# Reading the interface between a minibinder and ribonuclease H

The target is a bacterial ribonuclease H, an enzyme that cleaves the RNA strand of RNA–DNA hybrids. The site combines an aromatic helical surface, bordered by basic side chains, with neighbouring loops rich in polar groups.

Target sequence: MIGEKTRIVDIFTDGACSGNPGPGGYGALLKYGDAIKEISGYASDTTNNRMEMMAVIEALRQLKRSCRVNIYTDSKYVMKGMTEWLPRWIRRNWINSKKMPVVNRDLWEEIMGLSKPHQIEWNWVKGHQGHPENERCDQLAKNALMEGKKNLITNTPQNDKAESIKNIA

Starting binder, 81 residues: SELTEEEKKELKKARTIFAKIVAKKTSEGVDEEEIAAQFQEYIALELAKAKNAKDAKKIYKELLEQLKALVAKIEKEEAEQ

The predicted pose of the binder on its target:
């Protein structure tokens, strides 16, 4: 059935970190037609950039079939990594232009693998107001961060994970 | 709050050293933006290993010494050309 209508999914992502490094949260919002899915999660001892990347990773994990995906991020790190730096890192066997190991290789490889079945367009959103999806992702990330910190104070682990959202597309 | 004036002065030196590294590497075909992002993230990840504020200061000082050594190495290589 190749040539049928392509599934188009809009994905909005955001990460937050209390300090950098510090505890962090991520949030993503997936839109397919009228369907909306929201995901979020917490991580301790992380960075803002890793949370921005985790938002993308966990959003892509929601996709059960090949899609055309529009990803909206306000992270220049993610944007430039995926659109400019990654091809060079792969060619150079994961060393950067200063001949040191590429930082966050683990997550870069994860995004690359999860992206493979899809046609992805990367859209940078410049710290933009009037974008309710970005504001919602910011809220999701910050809420996950706050709830995760409260559980650490009480010594009760809390997992914000993709299982609250199973399938989209 | 836990950094002395001497430690704050060392952090300012580290910024200056980092700027010199970036400038030299741009002239050698280094991607300035890539390397800045890589170093900033590396520092953050190393600090994430800290168990407390005292440990974080120790890690920060060690990272400053690594940057100084890197700059000295670059300057030595430049002088040999």
């Amino acid at each position: 059935m190749i040539g049928e209508k392509t599934r188009i999914v809009d994905i909005f992502t955001d990460g937050a970190c209390s300090g950098n490094p510090g505890p962090g949260g991520y949030g993503a919002l997936l839109k397919y037609g009228d369907a909306i899915k929201e995901i979020s999660g917490y991580a301790s001892d992380t960075t803002n950039n890793r949370m921005e990347m985790m938002a993308v990773i966990e959003a892509l994990r929601q996709l059960k079939r090949s899609c055309r995906v529009n990803i909206y991020t306000d992270s220049k790190y993610v944007m430039k990594g995926m659109t400019e730096w990654l091809p060079r890192w792969i060619r150079r066997n994961w060393i950067n232009s200063k001949k040191m190991p590429v930082v966050n290789r683990d997550l870069w490889e994860e995004i690359m693998g999860l992206s493979k079945p899809h046609q992805i367009e990367w859209n940078w959103v410049k710290g933009h107001q009037g974008h309710p999806e970005n504001e919602r992702c910011d809220q999701l990330a910050k809420n996950a961060l706050m709830e995760g910190k409260k559980n650490l104070i009480t010594n009760t682990p809390q997992n914000d994970k993709a299982e609250s959202i199973k399938n989209i597309a | 709050s836990e950094l002395t004036e001497e430690e704050k002065k060392e952090l300012k030196k580290a910024r200056t050293i980092f700027a010199k590294i970036v400038a030299k590497k741009t002239s050698e075909g280094v991607d300035e933006e890539e390397i800045a992002a890589q170093f900033q993230e590396y520092i953050a990840l190393e600090l994430a290993k800290a168990k407390n504020a005292k440990d974080a200061k120790k890690i920060y000082k060690e990272l400053l010494e690594q940057l100084k050594a890197l700059v000295a190495k670059i300057e030595k290589e430049e002088a040999e050309q």

The binder initially engages through helix 2. Its stretch from D31 to Q38 faces target Y77, W85, W89 and the loop from N96 to V103. Farther along, binder E41 meets target T47, N49 and N104, and binder L47 and A48 cover target P21. All structures and effects of sequence changes here are computed, not measured.

## 1. R15A+F18Y

Neither R15 nor F18, both in binder helix 1, touches the target consistently. The mutant is predicted to associate more readily than the starting design and becomes the best design so far. Y18 and V22 now lie against target K98, and binder K8 hydrogen-bonds to the target's G19 backbone. Recruiting helix 1 probably helps, though A15, which makes no steady contact, could contribute indirectly.

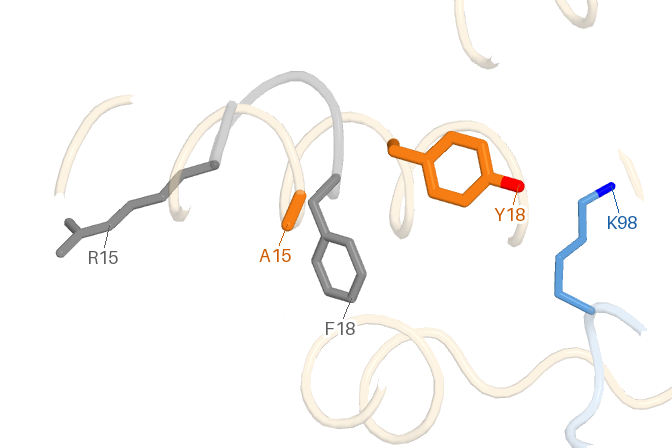
R15A+F18Y near target K98, with the old binder laid onto the new pose, old side chains gray, new ones orange and target residues blue. The close-ups each come from a single predicted structure, whose polar contacts are dashed; the description keeps to bonds found in a majority of the models.

## 2. E2P+F39E+A44N

Binder E2, in a loop, and F39, in helix 2, have no steady partners, while A44 grazes target P21 and T47. Predicted binding after these changes is stronger, and all three are kept. E39 forms a salt bridge with target K98, and N44 settles against target P21. Pairing an acid with that lysine is a plausible gain, but the mutant does not separate the contributions.

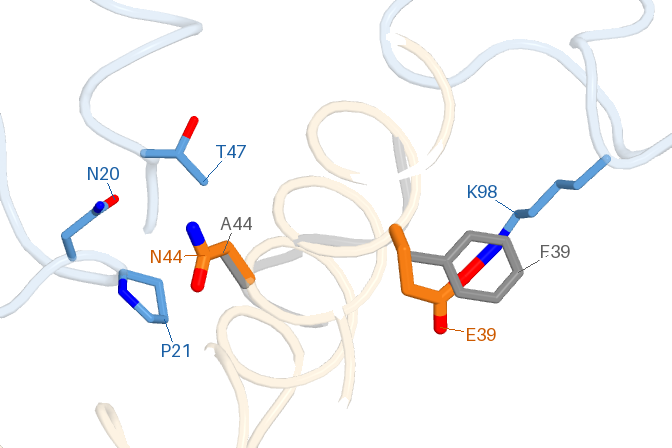
A44N+F39E with target N20, P21, T47 and K98.

## 3. N44E+A48P

Binder N44 and A48 both rest on target P21. With N44E+A48P, the binder is expected to bind far less avidly than the best design so far, and the changes are dropped. No reliable pose emerges. Proline lacks the amide hydrogen a helix needs and may distort helix 2, although the new charge could also hurt.

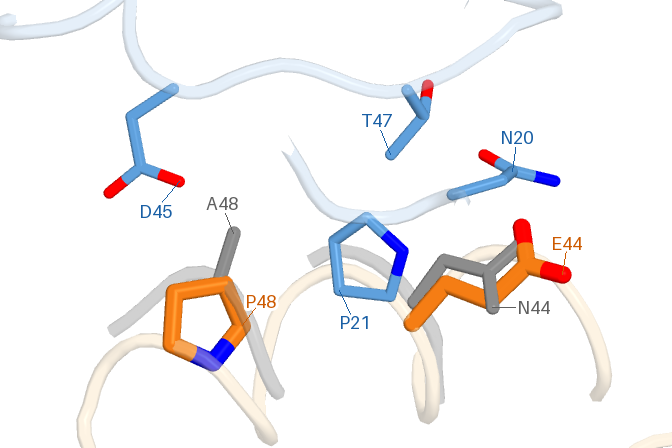
N44E+A48P with target N20, P21, D45 and T47.

## 4. E34Y+E39I+E41K

Binder E34 lies against target W85 and W89 and hydrogen-bonds to W89 and S97. E39 pairs with target K98, and E41 hydrogen-bonds to target T47, N49 and N104. The mutant is predicted to associate far less readily and is discarded. It cannot be placed with confidence. Stripping acids from a face that meets lysines and hydrogen-bond donors is the likely problem, with no single change isolated.

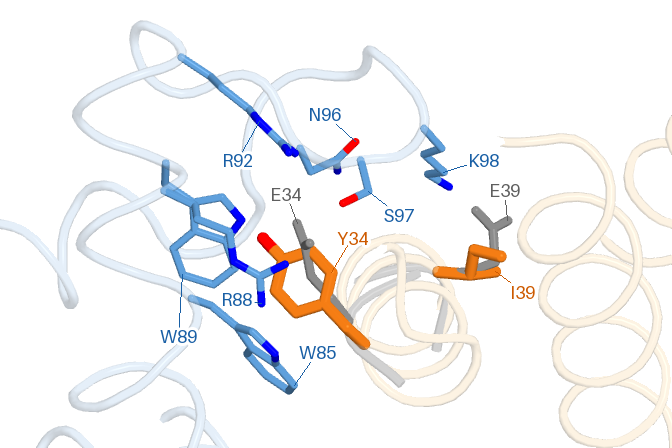
E34Y+E39I laid onto the earlier pose, near target W85, W89, S97 and K98.

## 5. E28D+V30E

Binder E28, in the loop before helix 2, and V30, at that helix's start, lack steady target contacts. Modelled binding after E28D+V30E is stronger, making this the best design so far. Neither new side chain engages the target, but neighbouring D31 trades a hydrogen bond with target W85 for one with S97 and no longer sits near target E84. Binder V22 also meets target K98 again. The benefit seems indirect, perhaps through relief of repulsion between acids.

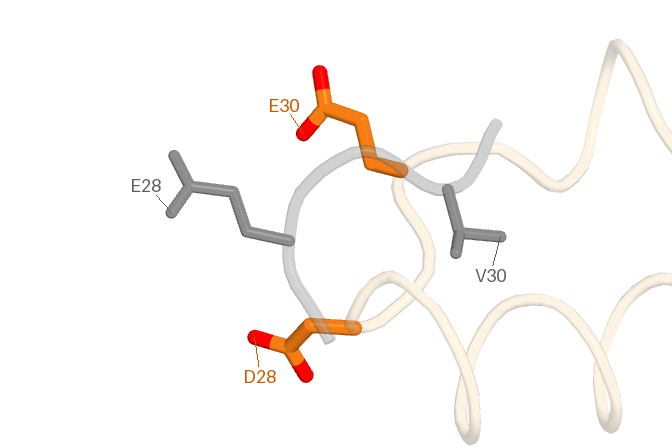
E28D+V30E, with the old binder laid onto the new pose and no target residue close enough to draw.

## 6. V22I+E34D

Binder V22 touches target K98, while E34 contacts target W85, W89 and S97 and forms a salt bridge with R88. With V22I+E34D, the binder is expected to bind about as before, and neither change is kept. The pose shifts: I22 skims target S97, and the shorter D34 pairs with target K80 and hydrogen-bonds to W85, though close to E84. New salt bridges from binder D28 and E30 to target R92 and R88 may offset the lost contacts.

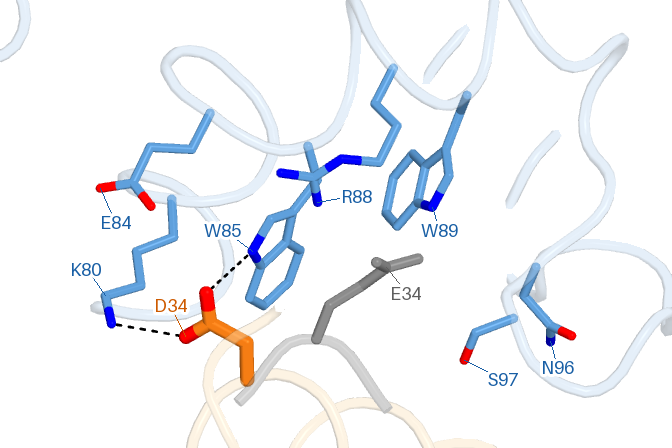
E34D among target K80, E84, W85, R88 and W89.

## 7. Q38E+N44L

Binder Q38 hydrogen-bonds to target N96 and the V103 backbone, and binder N44 rests on target P21. The mutant is predicted to associate far less readily and is set aside. E38 retains the glutamine's contacts and L44 touches target N20 and P21, although binder K8 and E33 lose contacts elsewhere. This hardly explains so large a drop. One possibility is the cost of partly burying a charge at position 38.

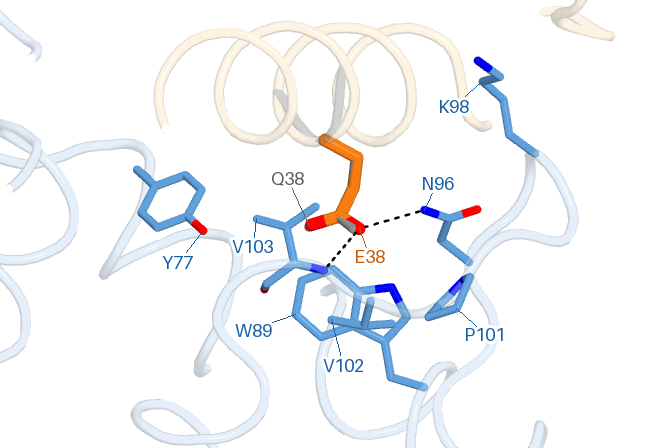
Q38E with target W89, N96, V102 and V103.

## 8. Q38S+E41Q+L45I

Binder Q38 sits against target W89, N96, V102 and V103, E41 bonds to target T47, N49 and N104, and L45 covers target T47 and V103. Computed binding after these changes is much weaker, so none is retained. There is no dependable pose. Serine may be too short to replace glutamine, and an amide at position 41 may accept hydrogen bonds less well than a carboxylate.

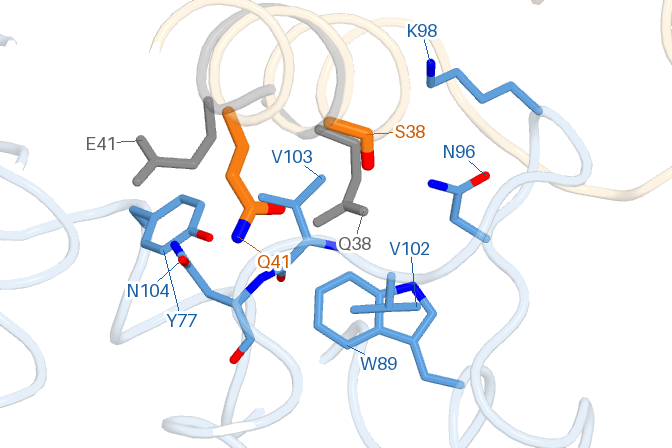
Q38S+E41Q laid onto the earlier pose, near target W89, N96, V103 and N104.

## 9. Y18N+E41S

Binder Y18 leans on target K98, and E41 reaches the target's cluster of T47, N49 and N104. With Y18N+E41S, the binder is predicted to bind far less avidly, and the mutant is dropped. Its placement is uncertain. Both replacements are shorter, so either could fall short of its former partners.

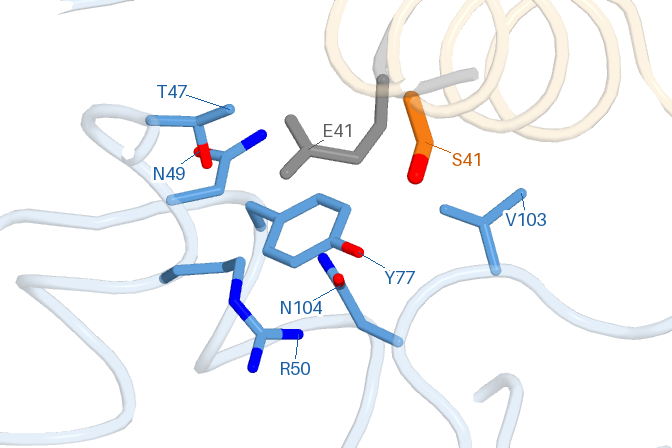
E41S laid onto the earlier pose, near target T47, N49, R50 and N104.

## 10. E34D+E41V

Binder E34 lies beside the target's W85 and W89, and E41 in its polar cluster. The mutant is predicted to associate far less readily and is not kept. Again, no convincing pose appears. Because E34D was tolerated in mutant 6, suspicion falls on E41V, whose side chain cannot hydrogen-bond.

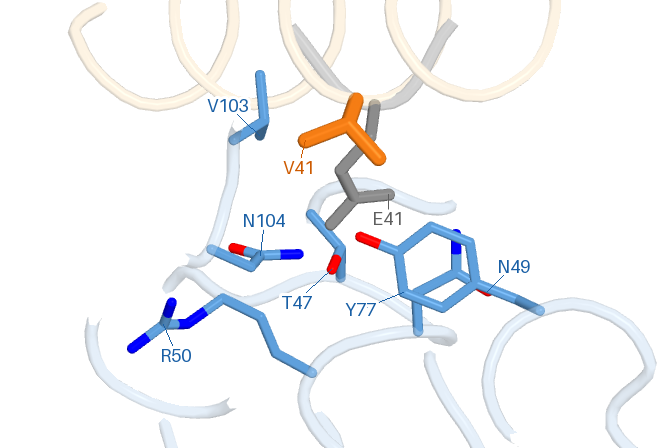
E41V laid onto the earlier pose, near target T47, N49, V103 and N104.

## 11. S1A+D31L

The binder's terminal S1 brushes target G19, while D31 pairs with target R88 and hydrogen-bonds to S97. Predicted binding after S1A+D31L is about the same, and the best design so far stands. A1 has no steady partner and L31 only grazes target E84 and R88. Binder D28 gains a salt bridge to target R91, which may compensate.

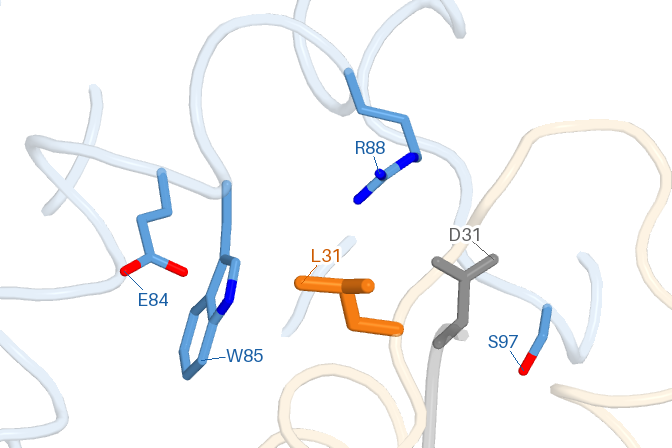
D31L with target E84, W85, R88 and S97.

## 12. T26N+D31K

T26, in binder helix 1, lightly touches target S97, and D31 engages target R88 and S97. With T26N+D31K, the binder is expected to bind much as before, and the changes are not carried forward. Neither new residue holds a contact, but binder D28 pairs with target R91 and R92. Even charge reversal seems tolerable here, perhaps because the loop finds other partners.

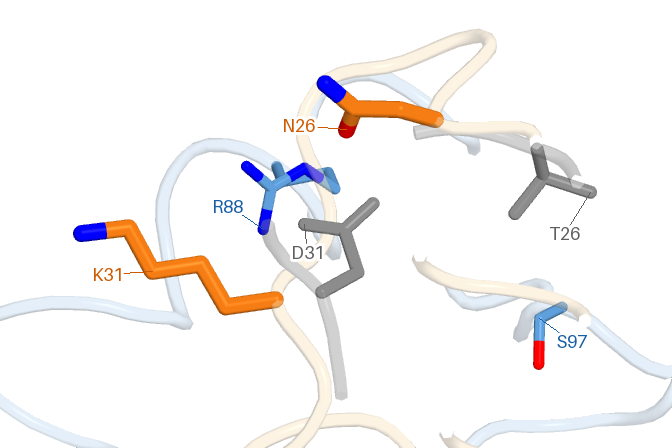
T26N+D31K with target R88 and S97.

## 13. E34K+I35V

Binder E34 bonds to target R88, W89 and S97, and I35 lies along target S97 and K98. The mutant is predicted to associate far less readily and is discarded. No trustworthy pose results. Lysine cannot accept the glutamate's hydrogen bonds and would probably repel target R88, though this mutant alone cannot clear I35V.

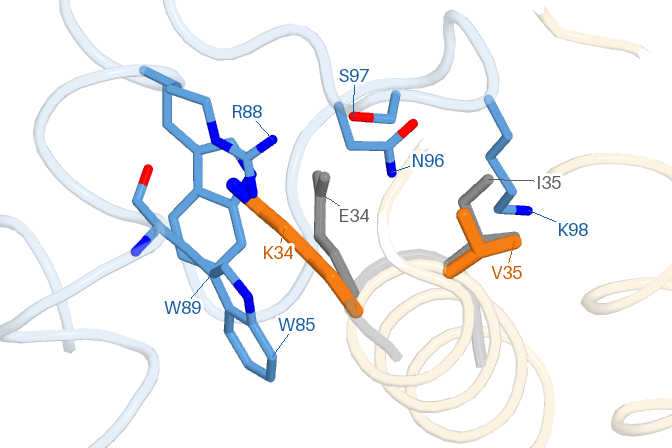
E34K+I35V laid onto the earlier pose, near target R88, W89, S97 and K98.

## 14. I35D+A37F+N44M

Binder I35 contacts target S97 and K98, A37 nestles against target Y77 and W85, and N44 meets target P21. Modelled binding after these changes is much weaker, and they are dropped. D35 hydrogen-bonds to target S97, F37 keeps the alanine's partners, and M44 moves to target N20 and T47. Binder E33, E34 and Q38 each lose some packing. The bulky ring may disturb how the helix sits, or losing the nonpolar I35 may be costly.

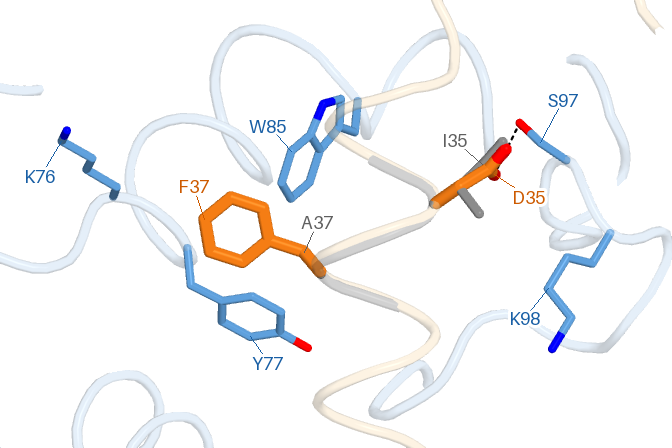
A37F+I35D with target Y77, W85, S97 and K98.

## 15. I35T+Y42Q

Binder I35 rests on target S97 and K98, whereas Y42, also in helix 2, just reaches target V103. With I35T+Y42Q, the binder is predicted to bind far less avidly, so neither change stays. T35 keeps only target K98, Q42 packs against target V103, and binder V22 and E34 lose some packing. Added polarity at position 35 could be responsible, as could removal of the tyrosine ring.

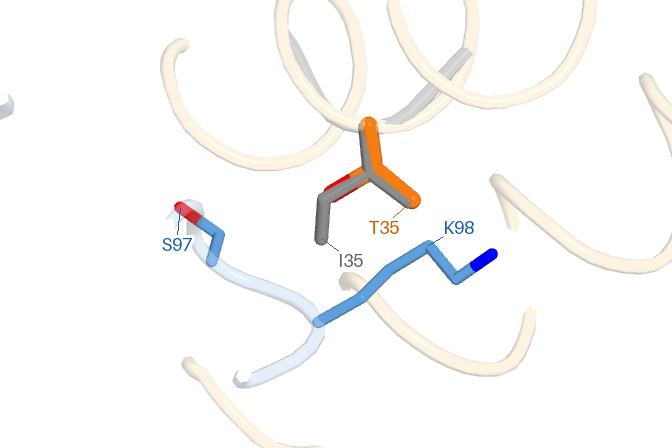
I35T with target S97 and K98.

## 16. D31E+I35V

Binder D31 engages target R88 and S97, and I35 covers target S97 and K98. The mutant is predicted to associate about as readily as the best design so far, which stays in place. E31 has no steady contact and V35 only skims target S97, but binder Y42 now lies against target M100 and V103, possibly compensating. Tolerance of valine here points to E34K as the main liability in mutant 13.

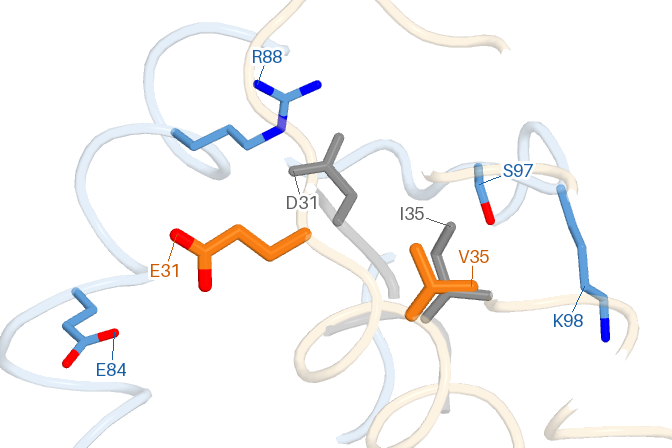
D31E+I35V with target E84, R88, S97 and K98.

## The resulting design

The overall best is mutant 5, which carries E2P+R15A+F18Y+E28D+V30E+F39E+A44N. It is predicted to bind far better than the start, with a confidently modelled interface.

Final sequence: SPLTEEEKKELKKAATIYAKIVAKKTSDGEDEEEIAAQEQEYINLELAKAKNAKDAKKIYKELLEQLKALVAKIEKEEAEQ

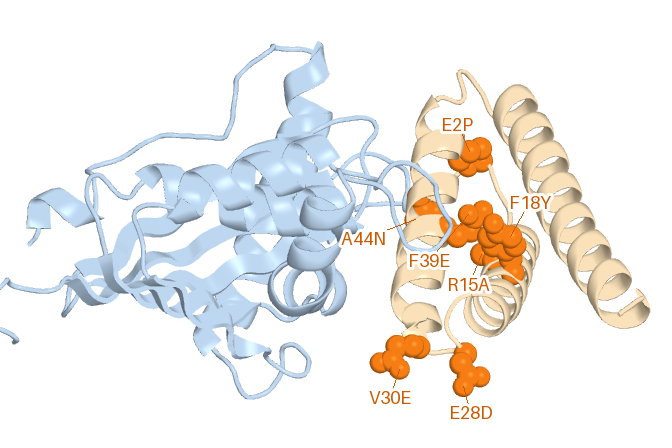
The whole final complex, with the target pale blue, the binder pale orange and side chains that differ from the start as orange spheres.

## What this target wants

The predictions favor a helix combining well-placed acids with compact nonpolar side chains. Binder position 41 appears to need glutamate for target T47, N49 and N104: every mutant replacing it fares far worse, though always alongside other changes. Position 34 favors an acid near target W85 and its basic neighbours. The evidence also leans toward neutral glutamine at 38, isoleucine or valine at 35 and a small residue at 37.

Around this core, the favored design surrounds target K98 with binder Y18, V22 and E39, and covers target P21 with binder N44, L47 and A48. Position 31 accepts acidic, basic and nonpolar side chains despite its salt bridge. The predictions argue against lysine at 34 or 41 and, more tentatively, against polar residues at 35, bulk at 37, a charge at 38 and proline within helix 2.